Client: The target is a bacterial lipocalin-like domain-containing protein: MKKWFLVCLIFVTPLALADGHGDLGLEKRQPDAPMNVTSVVLGEDVTSVSAEGDMEGYGKVYVTYHLSYNAARTGGTVDGQGRGFTPDGYASGRFQGFWELVDGVVVMRNVVNITDNTMNLDVIKFNPLTRELVVQAYILK

The starting minibinder is: DIVSLFIKVVSLMQMLQNGSDPEKIEEAIEKFEEEVEEARENDPSMTEEDYENVMFFVKGFRDPLKQ

Computed backbone of the complex, before any changes:
Amino acid sequence: MKKWFLVCLIFVTPLALADGHGDLGLEKRQPDAPMNVTSVVLGEDVTSVSAEGDMEGYGKVYVTYHLSYNAARTGGTVDGQGRGFTPDGYASGRFQGFWELVDGVVVMRNVVNITDNTMNLDVIKFNPLTRELVVQAYILK
Amino acid sequence: DIVSLFIKVVSLMQMLQNGSDPEKIEEAIEKFEEEVEEARENDPSMTEEDYENVMFFVKGFRDPLKQ
């Protein structure tokens, strides 16, 4: 049995310009951020995934996602925290959302509250076979 | 608009965390889903990706084993 794997997720920008403006979705907070997964801790009720990487505007970021399981164990809730560090200071975020398994990839969608009073929608794709984890951050406020 | 819908997602999550009356939570989820569908039909700025992202949260709220 061969598994599909996502290789090179480049994205087609959806700047479909049929028009002036009616087709635009949420604006990106920063470019997509590939992250290095530093641990995957399996628990009976929760799997915790920690990662680190650079995110424009936040500096060096450390994040932990706590994934709770639904009955089918193919999805559930997410909560967690992230911290970003720059020479001039730091930022902190707390988030909550949901996850599901889509073609072997863990997809999370989290609403993130940042200590500077901004908010993002984060879409995270984590491939457990390759350890690739990418954060796509969109502006909410 | 889509931003206001995601702000309401945050409010719904807080209702669940605060242990609000289950009947009020269910009513709020139903009302929210109606707003999302209305926006999908009537708000030309809402993309298919926006709709999918918001409906992902609606699905999550309705899974009784998650909430």
């Amino acid at each position: 049995m061969k598994k599909w794997f996502l290789v090179c997720l480049i994205f087609v920008t959806p700047l479909a310009l049929a028009d002036g403006h009616g087709d635009l979705g949420l604006e990106k907070r920063q470019p997509d951020a590939p992250m290095n997964v530093t641990s995957v801790v399996l628990g009976e009720d929760v799997t915790s995934v920690s990662a680190e990487g650079d995110m424009e505007g936040y500096g060096k970021v450390y994040v932990t996602y706590h994934l709770s399981y639904n009955a089918a164990r193919t999805g559930g809730t997410v909560d967690g925290q992230g911290r970003g560090f720059t020479p001039d200071g730091y930022a902190s975020g707390r988030f909550q959302g949901f996850w599901e398994l889509v073609d072997g990839v863990v997809v999370m969608r989290n609403v993130v509250n940042i200590t500077d009073n901004t908010m993002n929608l984060d879409v995270i794709k984590f491939n457990p076979l390759t350890r690739e984890l990418v954060v796509q951050a969109y502006i909410l406020k | 608009d889509i931003v206001s819908l995601f702000i309401k997602v945050v409010s719904l999550m807080q209702m669940l965390q605060n242990g609000s009356d289950p009947e009020k939570i269910e009513e709020a989820i139903e009302k929210f889903e109606e707003e999302v569908e209305e926006a999908r039909e009537n708000d030309p700025s809402m993309t298919e990706e926006d709709y999918e992202n918001v409906m992902f949260f609606v699905k999550g709220f309705r899974d009784p084993l998650k909430q």

Consultant: Every structure and outcome here is a computed prediction, with no lab measurement behind it.

Client: What does E49D/D50N/F57Y do in the binder's third helix?

Consultant: It is predicted to be tolerated, ranking level with the start, which remains the template. In a shifted pose, Y57 keeps the phenylalanine's packing against target F98, R109 and L121, loses V111, and hydrogen-bonds to the R109 backbone. Binder D49 lies near the like-charged target D23, while N50 stays peripheral. Gains and losses may cancel.

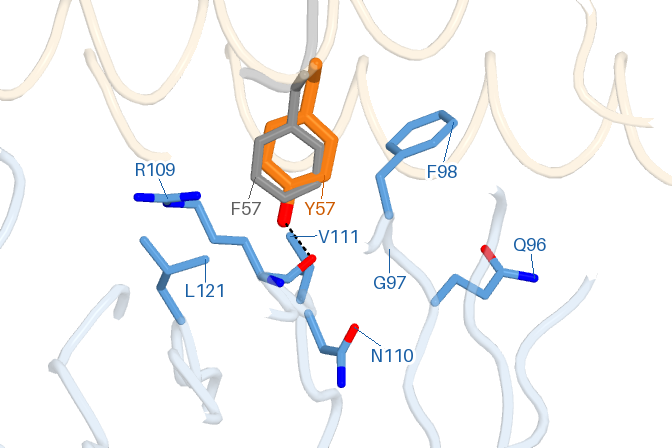
F57Y is shown near target F98, R109, V111 and L121, with the old side chain gray, the new one orange and the target's residues blue. Only one of the repeated predictions is pictured each time, with dashes for its possible hydrogen bonds; a bond that most other predictions lack is treated as absent in the text.

Client: And E49D/F57L?

Consultant: This candidate ranks lower. Its placement on the target is too uncertain to read contacts from. Losing the binder's aromatic ring at 57 is a possible cause, but the two mutations cannot be separated.

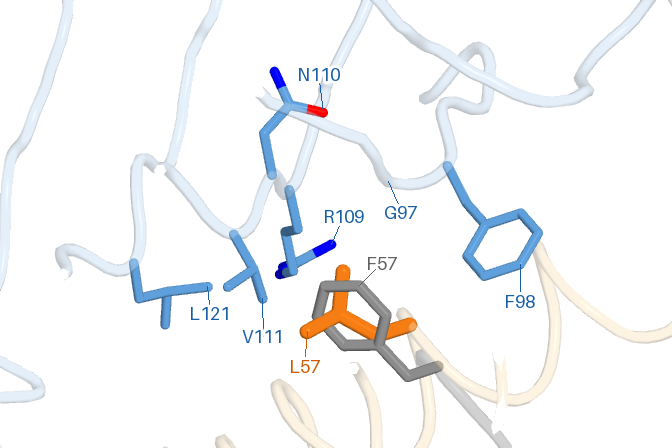
F57L is laid onto the earlier design's pose, beside target F98, R109, V111 and L121.

Client: What about V10S, in the first helix?

Consultant: The modelled interface improves, making this the template. Valine packed against target V111 and M119, whereas serine only grazes them and N113. The pose shifts and binder V9 reaches V111, so a smaller residue may let the helix settle differently.

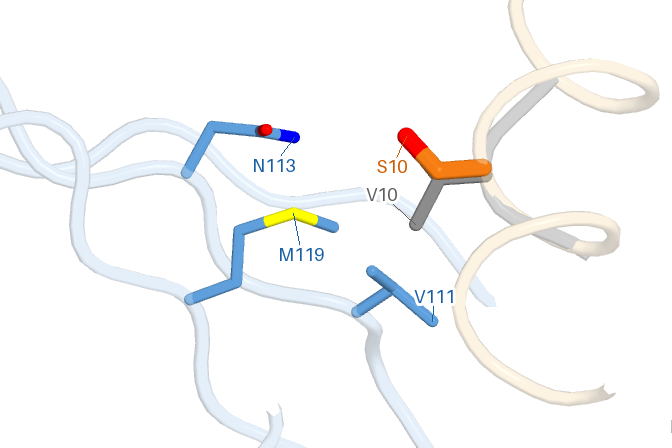
V10S appears with target V111, N113 and M119, the old binder laid onto the new pose.

Client: How does M13F fare, one turn along?

Consultant: It ranks far higher and is carried forward. Both side chains lie on the target strand at Q96, G97 and F98, but a flat ring plausibly covers the space over glycine better. Binder I7 gains target M119 and S10 hydrogen-bonds to target N113, although binder Q17 loses its hydrogen bond to Q96, and K59 its salt bridge to target E100.

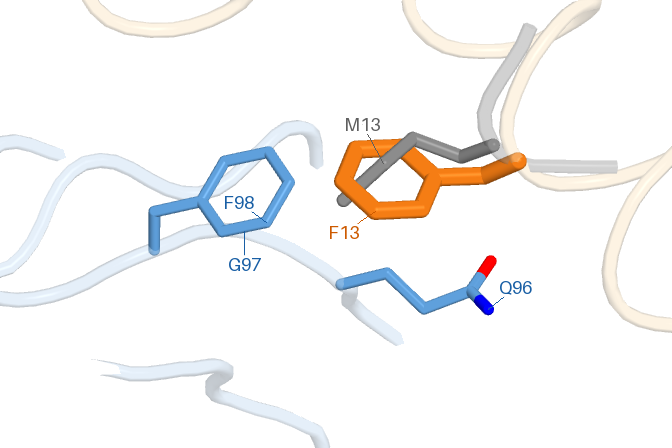
M13F is shown with target Q96, G97 and F98.

Client: Next is I2V/Q17N, on the same helix.

Consultant: Computed binding goes up, and both join the template. Binder position 2 only brushes target L26 either way. Q17 rested against target Q96, and the shorter N17 hydrogen-bonds to it. That is the likelier contribution, though it is not isolated.

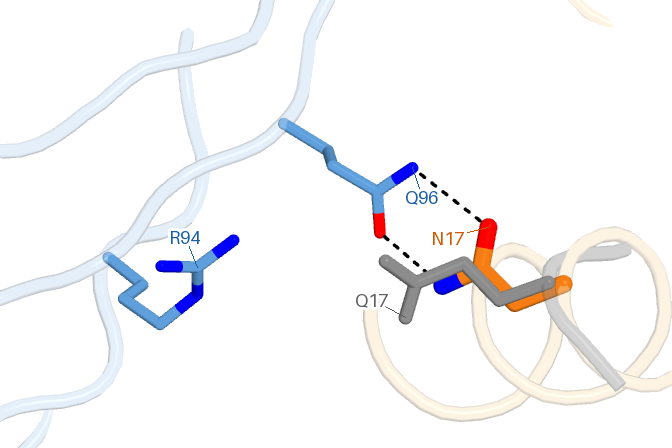
Q17N appears beside target R94 and Q96.

Client: What happens with F13M?

Consultant: The candidate is predicted to bind much worse. Methionine still touches target Q96, G97 and F98, so the contacts alone don't explain the drop. Together with the forward mutation, it suggests that the ring's breadth and rigidity matter.

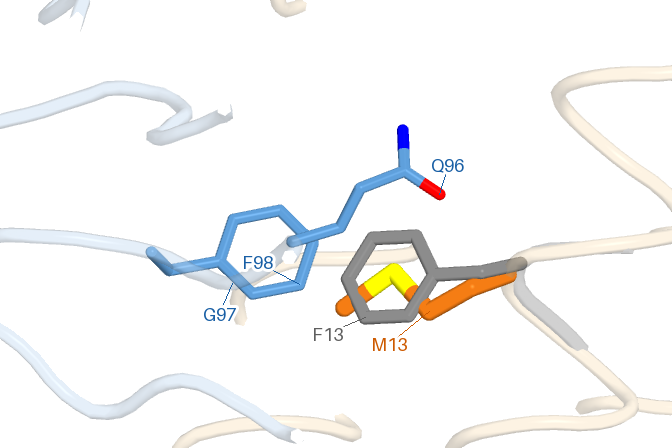
F13M is drawn against target Q96, G97 and F98.

Client: And V3P/Q14K/P64T?

Consultant: The set is predicted to be advantageous and becomes the template. Near the start of the first helix, where proline is easily accommodated, P3 keeps valine's contact with target L140 and adds L26. Binder position 14 has no lasting contact either way, while T64, in the third helix, newly skims target T77 and F98. No single mutation can take the credit.

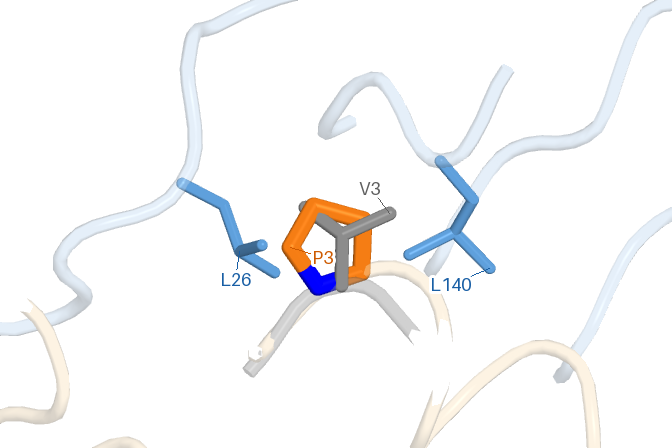
V3P is shown with target L26 and L140.

Client: What does F57G/Q67S give?

Consultant: It ranks lower. Binder F57 lay against target F98, R109, V111 and L121, but glycine hardly reaches even F98, probably leaving a gap. Glycine also tends to weaken helices. At the binder's tail, S67 gives up glutamine's contact with target A71.

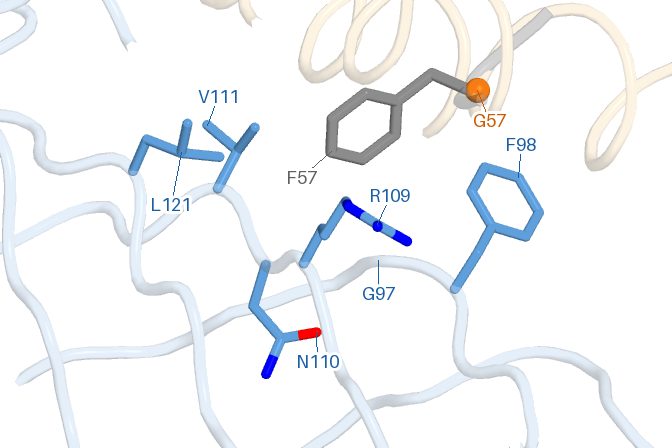
F57G appears with target F98, R109, V111 and L121.

Client: How about D50N alone?

Consultant: Computed binding goes down. Binder D50 packs against target L24 and hydrogen-bonds to the G25 backbone. Asparagine bonds to the L24 backbone instead, and binder T47 loses its bond to the target D23 backbone. Aspartate seems to suit this target loop in the current template, although N50 was tolerated in the earlier combination.

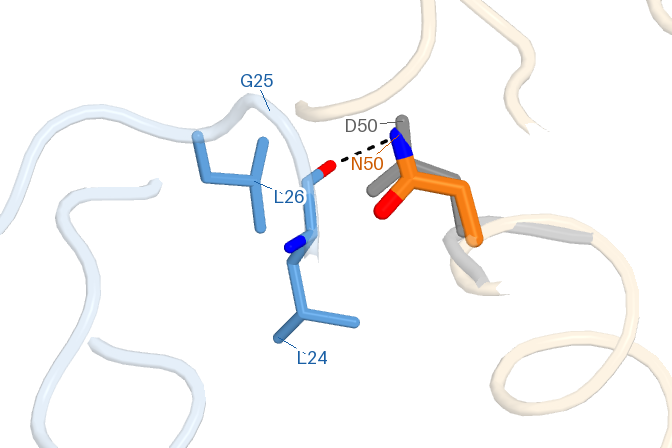
D50N is shown beside target L24, G25 and L26.

Client: And F57L alone?

Consultant: The modelled interface deteriorates sharply. Leucine retains target F98, V111 and L121 but loses R109. The pose shifts, with binder P3 leaving target L26 and L140, and binder F6 leaving L121. Hydrophobicity alone seems insufficient here; an aromatic face may be needed to lie against the arginine.

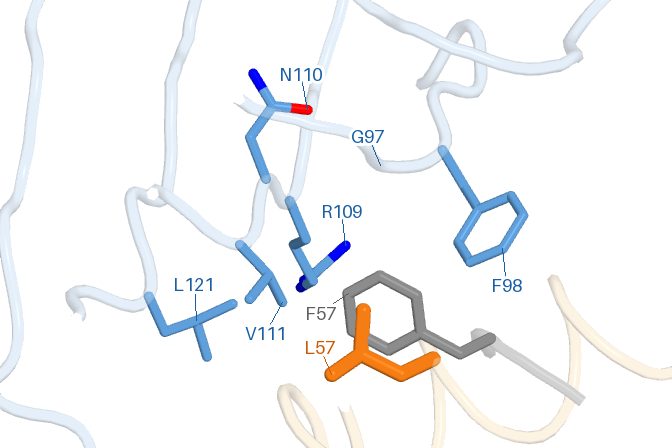
F57L is drawn with target F98, R109, V111 and L121.

Client: What about F61K, a turn further on?

Consultant: It is predicted to be damaging. Phenylalanine packed against target F98, which lysine scarcely touches, and binder F13 loses target Q96 and G97. A flexible, charged side chain is probably a poor cover for that ring.

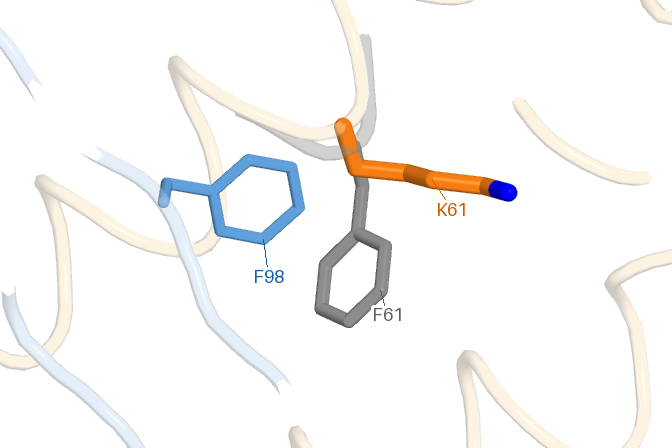
F61K appears beside target F98.

Client: How does F13Y/T47P fare?

Consultant: This pair ranks far lower. Y13 keeps the ring's packing and adds a hydrogen bond to the target V78 backbone, but binder N17 loses its bond to target Q96. In the binder's loop, P47 touches target G25 and forfeits threonine's bond to the D23 backbone. Either mutation could be responsible.

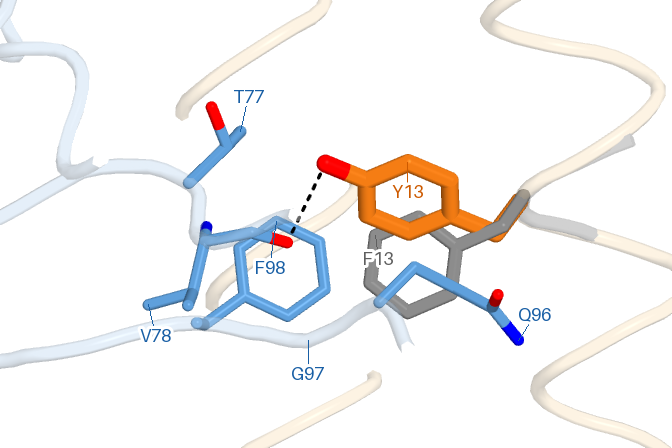
F13Y is shown near target V78, Q96, G97 and F98, the old binder laid onto the new pose.

Client: And F56N/F57D, in the third helix?

Consultant: Computed binding falls steeply. Binder F56 covered target F98, W99, E100 and R109, whereas asparagine only skims the last two. D57 still touches F98 and forms a salt bridge with R109, but loses V111 and L121. The charge pair apparently cannot replace the surface the rings buried.

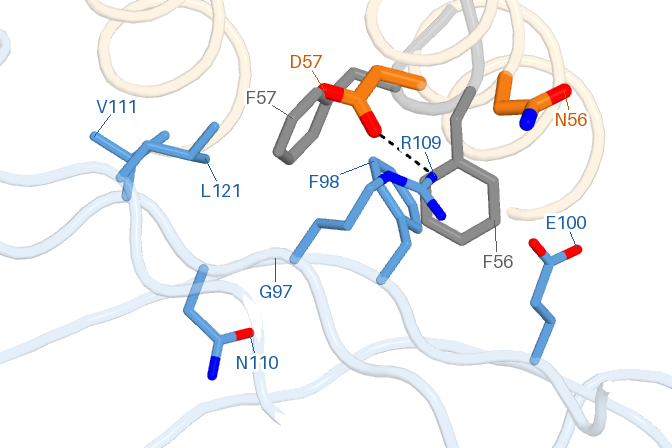
F56N/F57D appears with target F98, E100, R109, V111 and L121.

Client: What comes of V2L/F6R/F61W?

Consultant: It is predicted to bind worse. Binder F6 sat among target L26, L121 and L140. In a shifted pose, arginine keeps only L140 of these, reaching M119, K141 and the N117 backbone instead. Binder L2 touches target G20, and W61 stays on F98. Putting a charge among leucines is a plausible cause, but is not isolated.

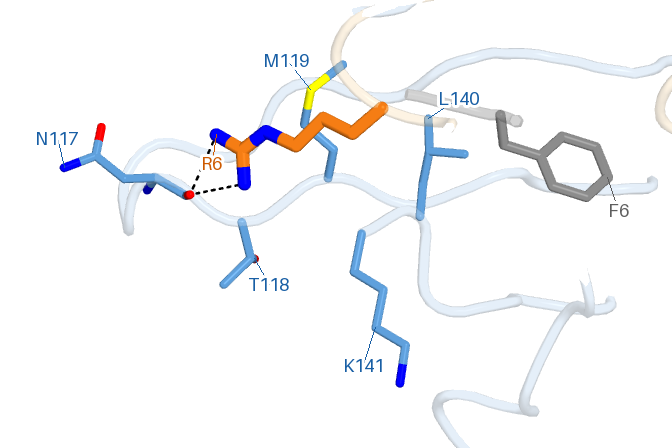
F6R is shown near target N117, M119, L140 and K141, the old binder laid onto the new pose.

Client: Next is F56Y/G60W.

Consultant: The candidate ranks much lower. Y56 hydrogen-bonds to the target F98 backbone but loses W99. Binder G60 hardly met F98, while tryptophan presses on it and target G75. Binder N53 and F57 lose packing on target R109 and V111 respectively, so the added bulk may disturb the third helix's fit.

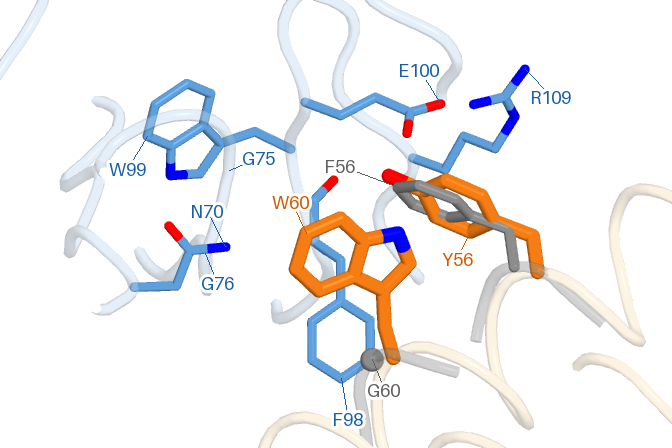
F56Y/G60W is drawn with target G75, F98, W99, E100 and R109.

Client: And F6Y/I7T/F13Y?

Consultant: The modelled interface deteriorates. Both tyrosines keep the phenylalanines' partners, and Y13 adds a hydrogen bond to the target G97 backbone. Binder T7 keeps target M119 and L140 but loses K141. Each mutation brings a hydroxyl to a largely nonpolar contact, which may be costly to bury.

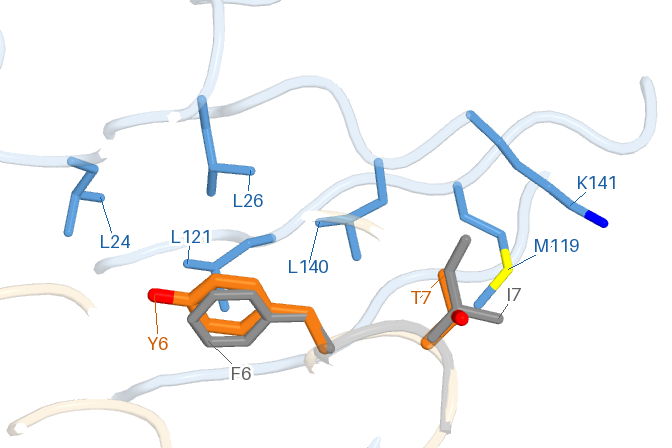
F6Y/I7T appears with target L26, M119, L121, L140 and K141.

Client: What does N53W do?

Consultant: It ranks lower. Tryptophan keeps the third helix's contact with target L24 and R109 and reaches L121 and V123, but lacks asparagine's hydrogen bond to R109. The small polar partner seems more useful than extra packing.

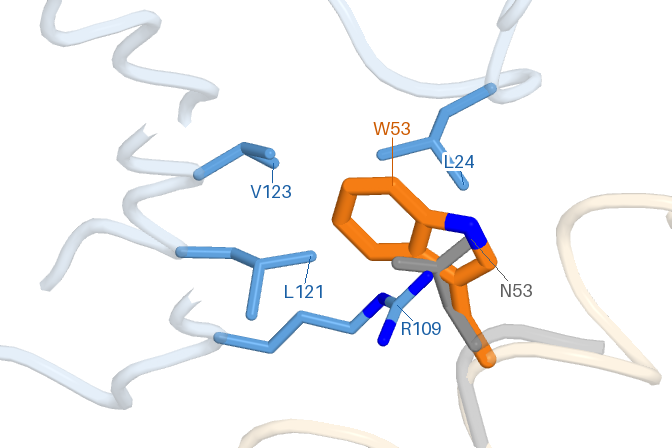
N53W is shown with target L24, R109, L121 and V123.

Client: How about S20L?

Consultant: Computed binding is essentially unchanged, so the template stays. Neither side chain makes lasting contact with the target from this binder loop, which probably explains it.

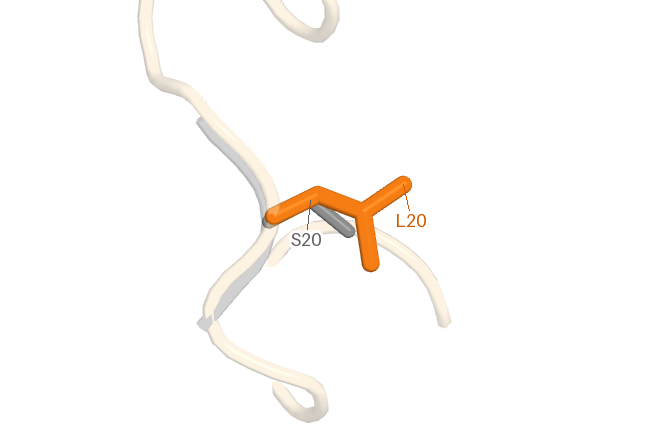
S20L is shown with no target residue close enough to draw.

Client: And F61I?

Consultant: It is predicted to be tolerated, with no gain, and is not adopted. Isoleucine packs against target F98 as phenylalanine does. Given the lysine result, this position seems to need hydrophobic contact, but not necessarily a ring.

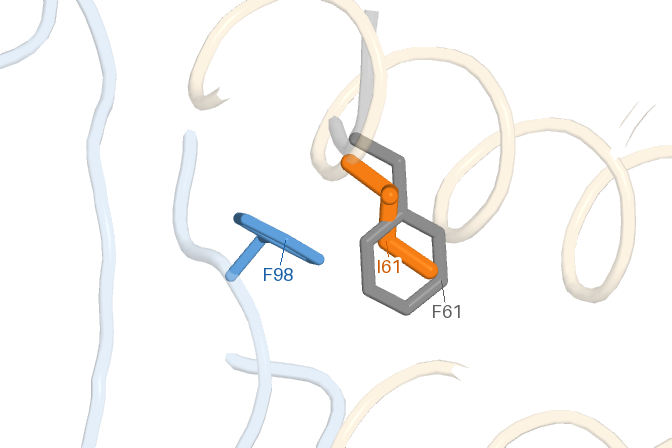
F61I appears beside target F98.

Client: Which design is best overall?

Consultant: The template carrying I2V/V3P/V10S/M13F/Q14K/Q17N/P64T ranks far above the start, with a confidently predicted interface. Its sequence is: DVPSLFIKVSSLFKMLNNGSDPEKIEEAIEKFEEEVEEARENDPSMTEEDYENVMFFVKGFRDTLKQ

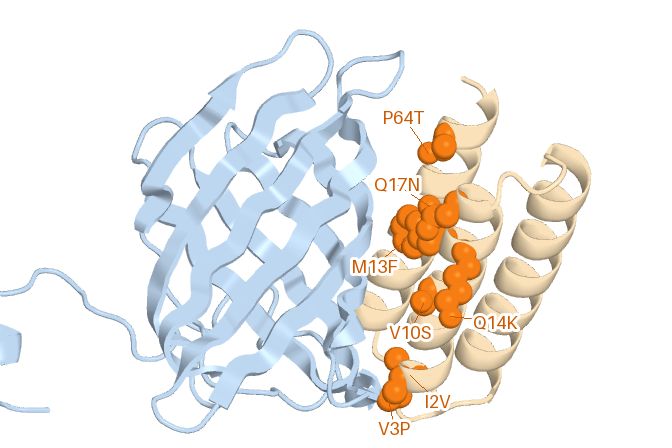
The final complex has the target pale blue and the binder pale orange, with side chains that differ from the start as orange spheres.

Client: What does this target want from a binder?

Consultant: The predictions favor nonpolar cover for its strands. The clearest cases are binder F13, over target Q96, G97 and F98, and binder F57, against target F98, R109, V111 and L121. Binder F56 extends that cover, and position 61 takes phenylalanine or isoleucine. Binder P3, F6 and I7 cover the target patch around L26, M119 and L140, with the support for each coming only from combined mutations.

Around these, the predictions favor small polar side chains on the binder: serine at 10, aspartate at 50 for the target's G25 backbone, asparagine at 53 for target R109, and possibly asparagine at 17 for target Q96.

They disfavor methionine at binder position 13, leucine at 57, lysine at 61 and tryptophan at 53. Less certainly, they warn against tyrosine at 13, charge at 6 or 57, and bulk at 60. A new hydrogen bond or salt bridge is not expected to make up for lost aromatic packing.